Side-chain replacements in a minibinder against a Chloroflexota nucleoid-associated protein

Our target is the nucleoid-associated protein DCR71_04305: MDLNMMKQAMQLKSNLEKAQKELEKMKVEAESGNGAVKVTANGKQKILSIKIAPEAVETGKAADLEKLVFKAVTGALDKSKELADEKLKKLTGGMKIPGLTD

We start from this 80-residue minibinder: SKEEELEKKKKDLKAFLNLVMDIFKEFGIMTVKYVKAFLVNVLHQNYKDKSLKKIIKLVSKGFEKGDTLDFEEFAKAFLQ

The predicted pose of the binder on its target:
């Protein structure tokens, strides 16, 4: 294998590993029910916290609260995926492609 | 000889594709399009031969059609 190609592959792998560590530290938040449920996730799609307002517990049916939790969790994971996709796009989309213009 | 040089280039390309497949496996399907961008960029930088440029364009078109790329099947068809 060409040494330059090997170096570029190793650099990409190293950059992807660094990106994963950065994504682990980044946070996104989503909510449902006008703030009744707030969910925080990191950039690796791990749920970090779920916070439920006391008033949402006092008066609601369990099914209503479950819908709010599902919506906030799904929203947080969607934002996490978008964050990861944007980070990875920058790592690979910024590379030069000189042969295409020749 | 010309035939020996071509076989060496095919062997080097197969080794590189296997390395890219290992990266793909590590990061899963969510990175397939980014691995494609890296592969095309590296091949264009390192292989300016007309025959290899044609192959790089064919690989790029496979990714554009939205297929889940099977680099292993592609490598077998081209490099064998």
């Amino acid at each position: 294998m060409d040494l330059n190609m090997m170096k570029q592959a190793m650099q990409l792998k190293s950059n992807l590993e660094k990106a994963q560590k950065e994504l682990e530290k980044m946070k996104v938040e989503a909510e449902s029910g006008n703030g009744a449920v707030k969910v925080t996730a990191n950039g690796k799609q791990k749920i970090l916290s779920i916070k439920i307002a006391p008033e949402a517990v006092e008066t609601g049916k369990a099914a209503d609260l479950e819908k709010l939790v599902f919506k906030a969790v799904t929203g947080a994971l969607d934002k996490s995926k978008e964050l990861a996709d944007e980070k990875l796009k920058k790592l690979t989309g910024g590379m030069k492609i000189p042969g295409l213009t020749d | 000889s010309k035939e020996e040089e071509l076989e060496k280039k095919k062997k080097d390309l197969k080794a590189f594709l296997n390395l890219v497949m290992d990266i793909f496996k590590e990061f899963g399907i969510m990175t397939v399009k980014y691995v494609k961008a890296f592969l095309v960029n590296v091949l264009h930088q390192n292989y300016k031969d007309k025959s290899l440029k044609k192959i790089i364009k064919l690989v790029s078109k496979g990714f554009e059609k939205g297929d889940t790329l099977d680099f292993e099947e592609f490598a077998k068809a081209f490099l064998q």

Let's look at the site. The binder's first helix and the following loop lie along the target from M1 to Q20, while its second helix reaches target Q8, L12 and the region around L88. All structures and binding changes here are a model's predictions, not measurements. Each trial makes replacements in the best design so far, which we'll call the template.

Trial 1 is F16L+Q45Y, and the predicted verdict is weaker binding. Binder F16 rests against target M1 and M5, while binder Q45 has no steady partner. Leucine may cover those methionines less well than a ring, but the variant cannot be placed reliably, so either replacement could be responsible.

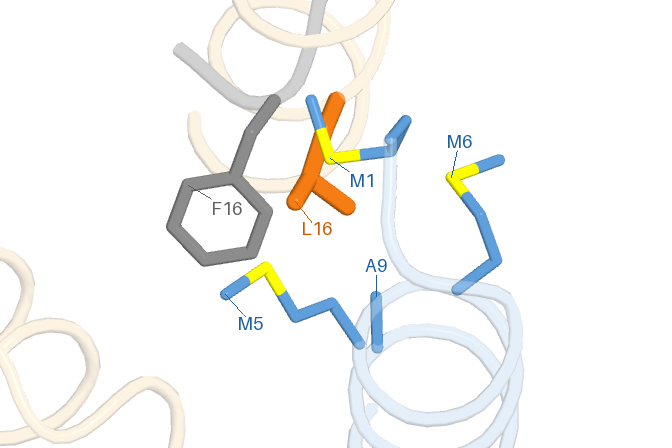
F16L near target M1 and M5, with the old side chain gray, the new one orange and target residues blue. In every panel, a dashed line is a polar contact in that particular model; the text counts only contacts that most of the models share.

In trial 2, G28D+Y34H, the modelled complex is likely far tighter. Binder D28 adds a salt bridge to target K44. Binder Y34 hydrogen-bonds to the backbone of target D85; the smaller histidine both bonds with and nestles against that residue, keeping contact with target L88. Either change could supply the gain, and both enter the template.

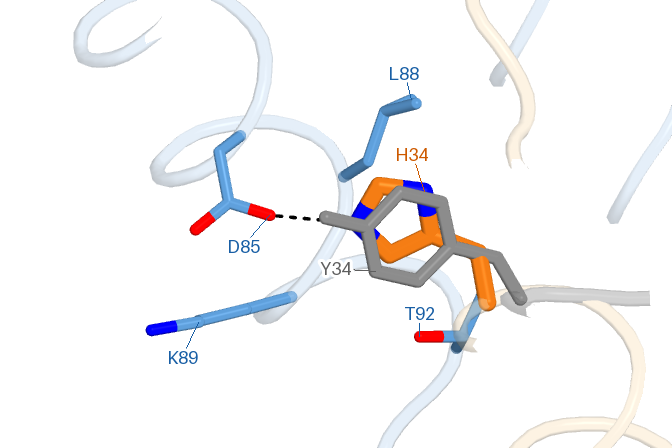
Y34H beside target D85, L88, K89 and T92.

Per the model, trial 3, H34M+A37I, probably leaves recognition intact. Methionine gives up the bond to target D85 but lies against L88 and T92, while isoleucine reaches target T92 and I97, more than alanine manages. Added nonpolar contact may offset the lost bond. The template stays.

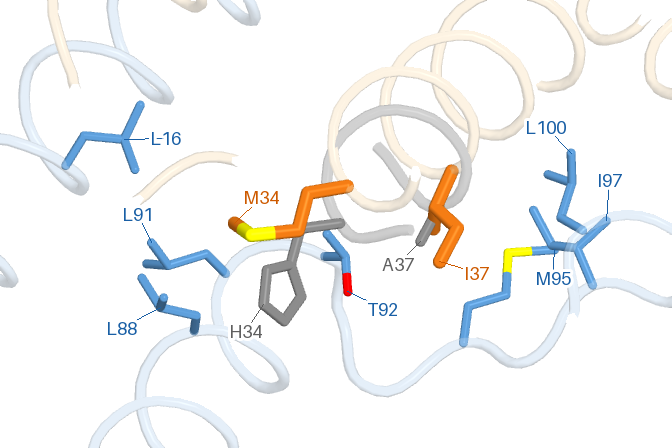
H34M+A37I among target L88, T92, M95 and I97.

Trial 4 brings D12W+F38N, and predicted binding falls sharply. Binder D12 hydrogen-bonds to the backbone of target M1 and D2, and binder F38 sits among target Q8, L12 and T92. No dependable arrangement emerges for the variant. Plausibly tryptophan forfeits those bonds, and asparagine is too small and polar to replace the ring.

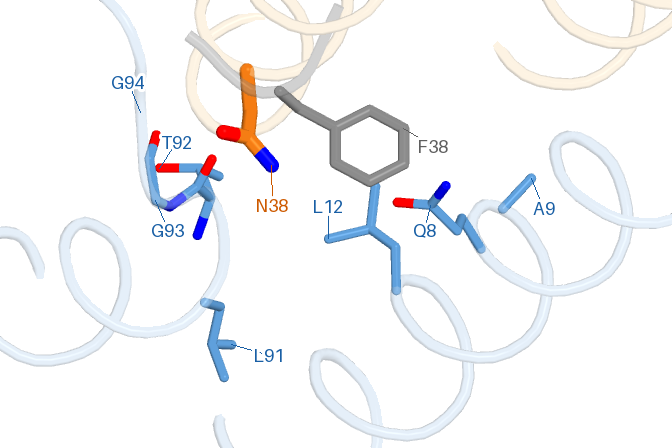
F38N, laid onto the template's pose, near target Q8, L12 and T92.

With I23E+F38L, trial 5, the complex is expected to be much looser. Binder I23 touches target A9 and K13. Glutamate might seem a match for that lysine, but burying a charge is costly, and leucine at 38 offers less surface than phenylalanine. These are inferences, since the variant's position is uncertain.

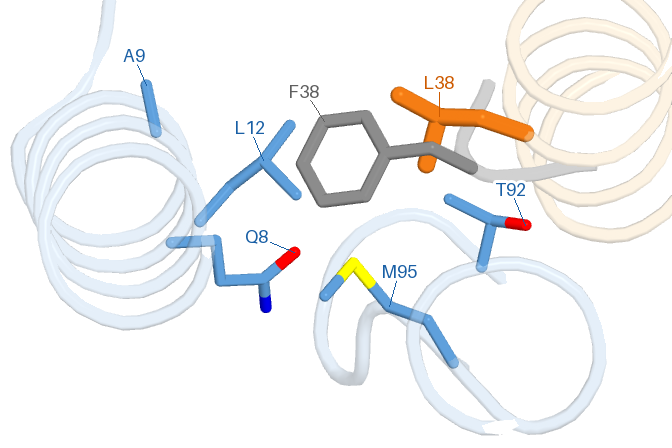
F38L beside target Q8, L12, T92 and M95.

Trial 6, L19Y+H34F, is predicted to impair recognition severely. Binder L19 contacts target M6 and A9, and tyrosine needs more room there. Phenylalanine at 34 cannot reproduce histidine's hydrogen bond to target D85. Lacking a trustworthy complex, we cannot separate the two effects.

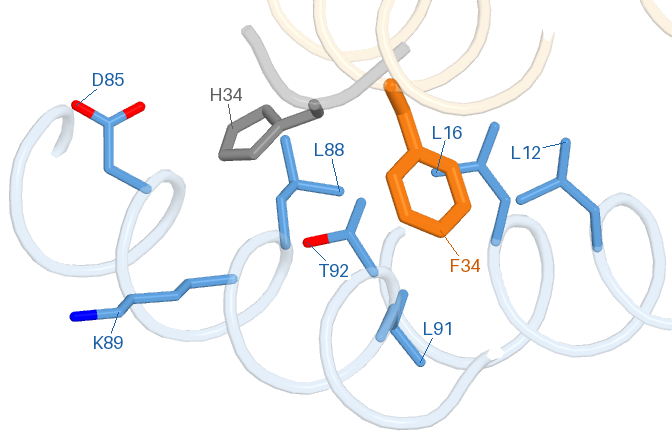
H34F near target D85, L88, L91 and T92.

For trial 7, A37K+V40N, the computed verdict is worse binding. Lysine reaches target T92 and G93, which alanine only grazes. But binder V40 leans on target M95, I97 and T101, and asparagine holds none of them, suggesting that this target loop prefers a nonpolar partner.

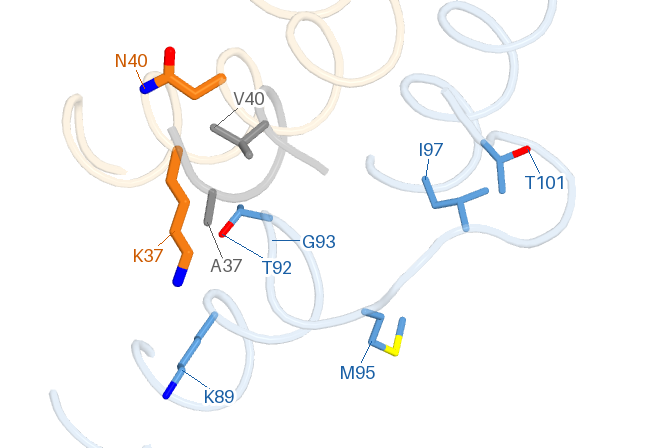
A37K+V40N alongside target T92, G93, M95, I97 and T101.

Trial 8, F27H+H34E, likely gives a far looser complex in the model. Binder F27 spans target K13, L16 and E17, and histidine is less hydrophobic. Glutamate at 34 would put a negative charge beside target D85. Both could hurt, though no reliable geometry confirms it.

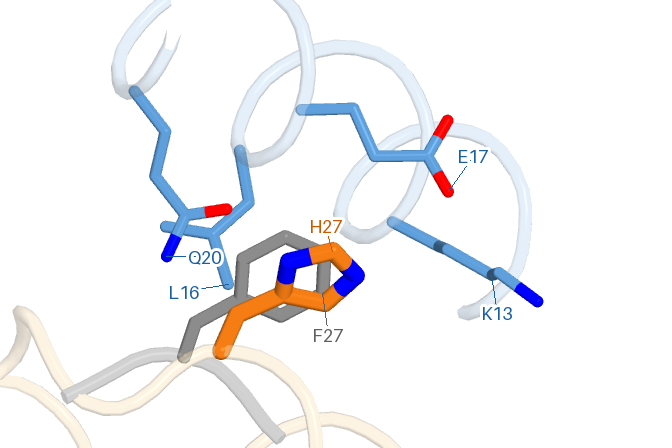
F27H facing target K13, L16, E17 and Q20.

According to the model, trial 9, E3K+M30K, probably impairs recognition. Binder position 3 has no steady contact either way. Binder M30 lies against target L12 and L16, whereas lysine leaves them; the binder shifts and loses its salt bridge to target K44. A charge seems poorly suited to that leucine patch.

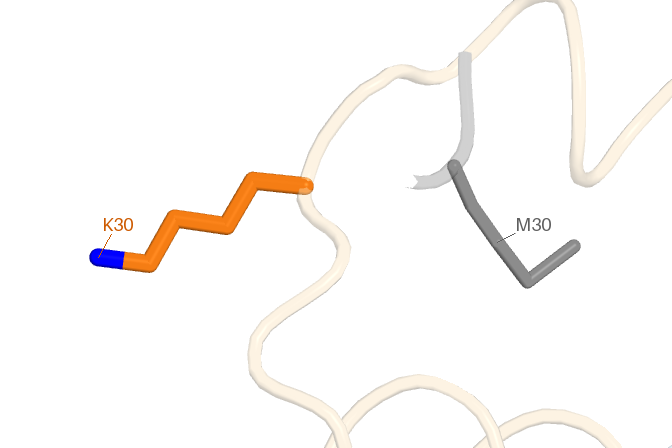
M30K, with the old binder laid onto the new pose.

Trial 10 is I29F+M30L, and predicted binding worsens. Phenylalanine keeps isoleucine's partners, target Q20, L23, K44 and L88. Leucine at 30 trades target L12 for L88, and binder H34 no longer presses against target D85. Both replacements are hydrophobic, so shape probably matters in this binder loop too.

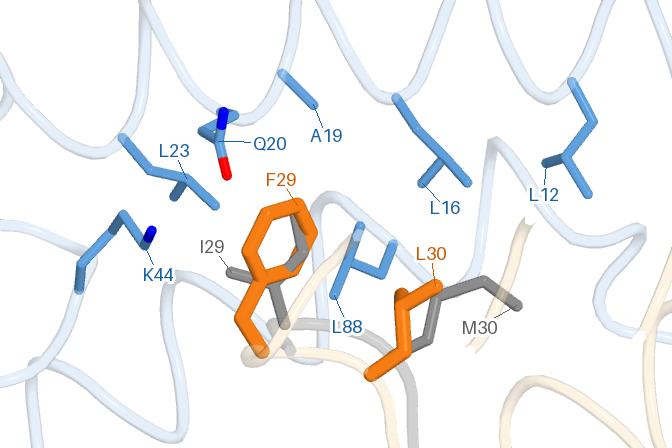
I29F+M30L among target L12, L16, Q20, L23, K44 and L88.

In trial 11, A15L+F16Q, the complex is predicted to be far looser. Binder A15 only brushes target M1, while binder F16 covers target M5 and A9. The variant finds no convincing placement. Leucine might crowd the target's N-terminus, or glutamine might be too polar for the ring's job.

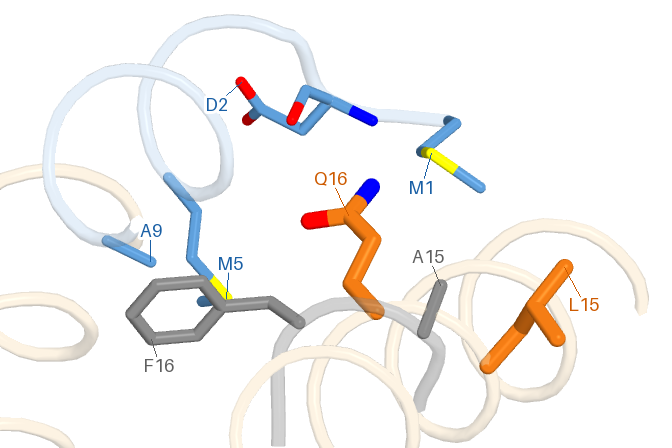
A15L+F16Q near target M1, D2, M5 and A9.

Trial 12, E26D+D28Q, probably leaves modelled recognition unchanged. Yet binder position 26 loses its salt bridge to target K13, and position 28 its bridge to target K44. These pairs seem dispensable, although easing the repulsion between binder E26 and target E17 may compensate. We keep the template from trial 2.

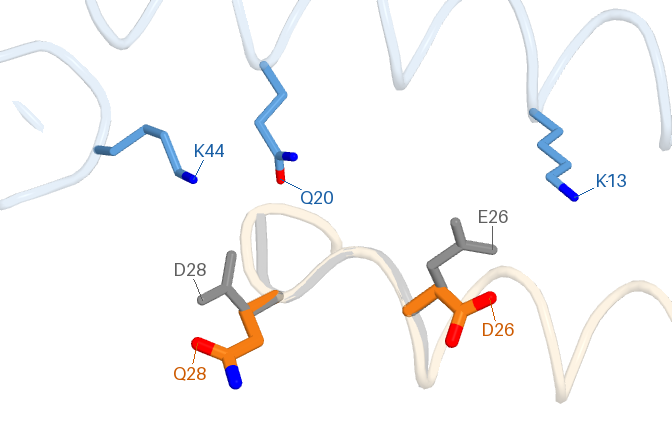
E26D+D28Q with target K13, Q20 and K44.

For trial 13, E26W+H34T, the predicted verdict is much weaker binding. Bulky tryptophan cannot form a salt bridge with target K13, and threonine may be too short to reach target D85 and L88 as histidine does. The new contacts are too uncertain to tell us more.

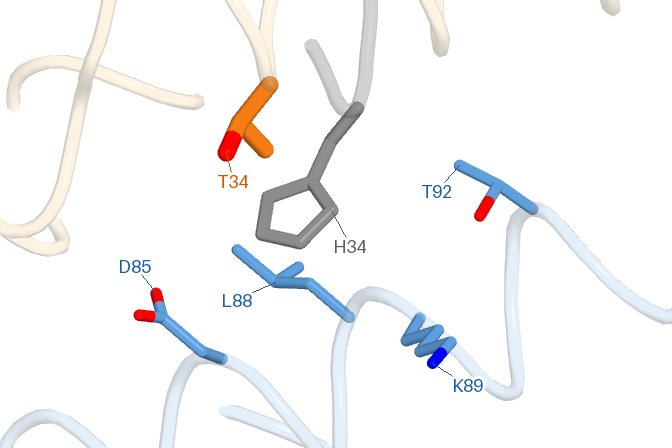
H34T beside target D85, L88, K89 and T92.

With F27H+H34I, trial 14, the computed complex is likely far looser. Histidine again brings polarity toward target L16, while branched isoleucine offers no side-chain hydrogen bond to target D85. The model cannot settle on an arrangement, and because trial 8 shares F27H, isoleucine need not be the cause.

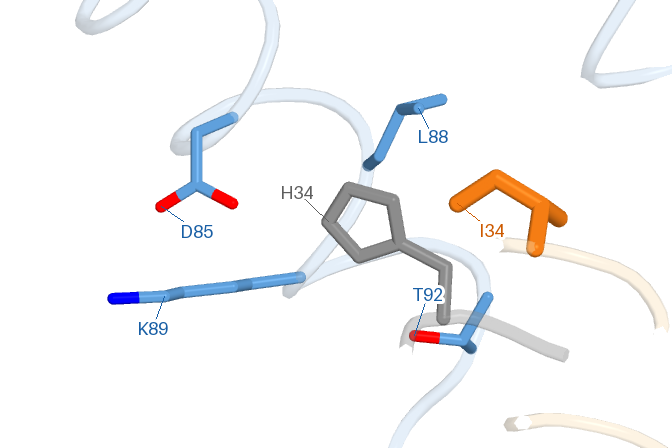
H34I, laid onto the template's pose, near target D85 and L88.

Trial 15, H34F+V40I, is expected to damage recognition badly. Isoleucine adds just one carbon at binder position 40, facing target M95 and I97. No credible complex emerges, but H34F also appears in trial 6, so suspicion falls on a purely nonpolar ring beside target D85.

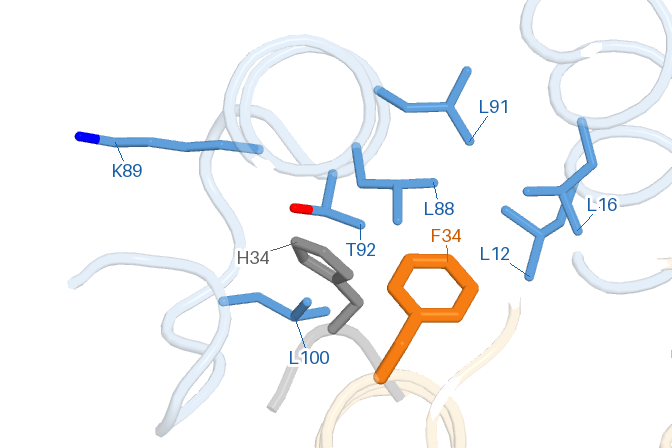
H34F among target L12, L16, L88 and T92.

Trial 16 is L19Y+N41Y, and predicted binding improves. Binder Y19 keeps target M6 and A9 and adds M10. Binder N41 hardly meets the target, whereas tyrosine settles against its G93 and M95. Aromatic rings often pair well with methionine, which may explain the gain. Both replacements join the template, and L19Y now looks a less likely cause of the loss in trial 6.

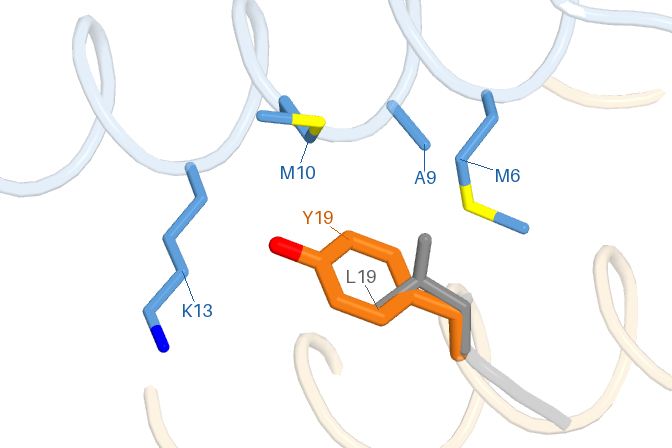
L19Y beside target M6, A9, M10 and K13.

In trial 17, F27H+Y41Q, the modelled complex is likely much looser than the new template's. Histidine gains a hydrogen bond to target Q20 but loses K13. Glutamine lets go of target M95 and merely skims T92 and G93. The new bond apparently cannot repay the lost nonpolar contact, and the template stands.

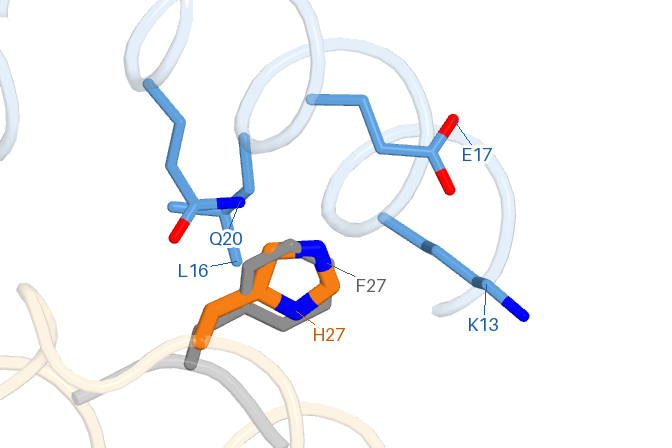
F27H alongside target K13, L16, E17 and Q20.

Per the model, trial 18, N46T+S60N, probably enhances recognition. Threonine keeps contact with target M5 but drops asparagine's hydrogen bonds to target N4 and Q8. Binder position 60 goes from grazing target L100 to no steady contact. Binder F16 and Y19 pick up target M1 while losing other partners, so the contacts don't clearly explain the gain. Both replacements are kept.

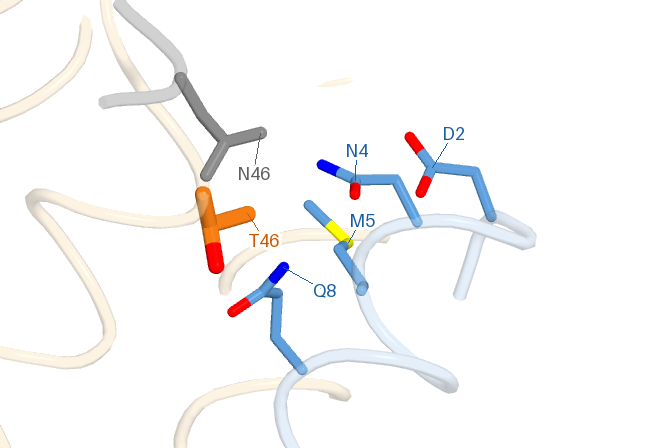
N46T near target D2, N4, M5 and Q8.

The best design overall carries L19Y+G28D+Y34H+N41Y+N46T+S60N and is predicted to bind far better than the start: SKEEELEKKKKDLKAFLNYVMDIFKEFDIMTVKHVKAFLVYVLHQTYKDKSLKKIIKLVNKGFEKGDTLDFEEFAKAFLQ

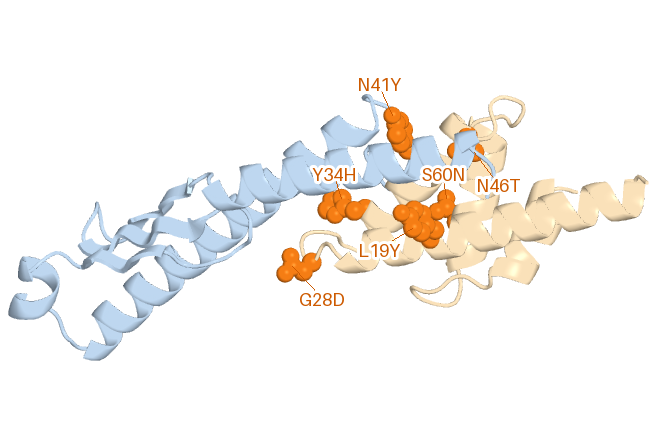
The final complex, target pale blue and binder pale orange, with side chains that differ from the start as orange spheres.

So what does this target want? Since replacements come in pairs, preferences at single positions remain inferences. The predictions favor a broad hydrophobic face along the target's N-terminal helix: aromatic rings at binder positions 16, 19, 27 and 38, isoleucine at 23, and the I29 and M30 pair in the binder's loop. Against target M95 and I97, they favor valine at binder position 40 and tyrosine at 41. Beside target D85 and L88, they favor histidine at 34, with methionine tolerated alongside A37I. Threonine at binder position 46 suits the spot beside target M5, and the salt bridges from binder positions 26 and 28 appear optional.

The predictions argue against polar or charged side chains at binder positions 16, 23, 27, 30, 38 and 40, against shrinking the rings at 16 or 38 to leucine, and against phenylalanine at 34, where glutamate, threonine and isoleucine are also suspect. Above all, they favor keeping well-fitted nonpolar contact over trading it for another hydrogen bond.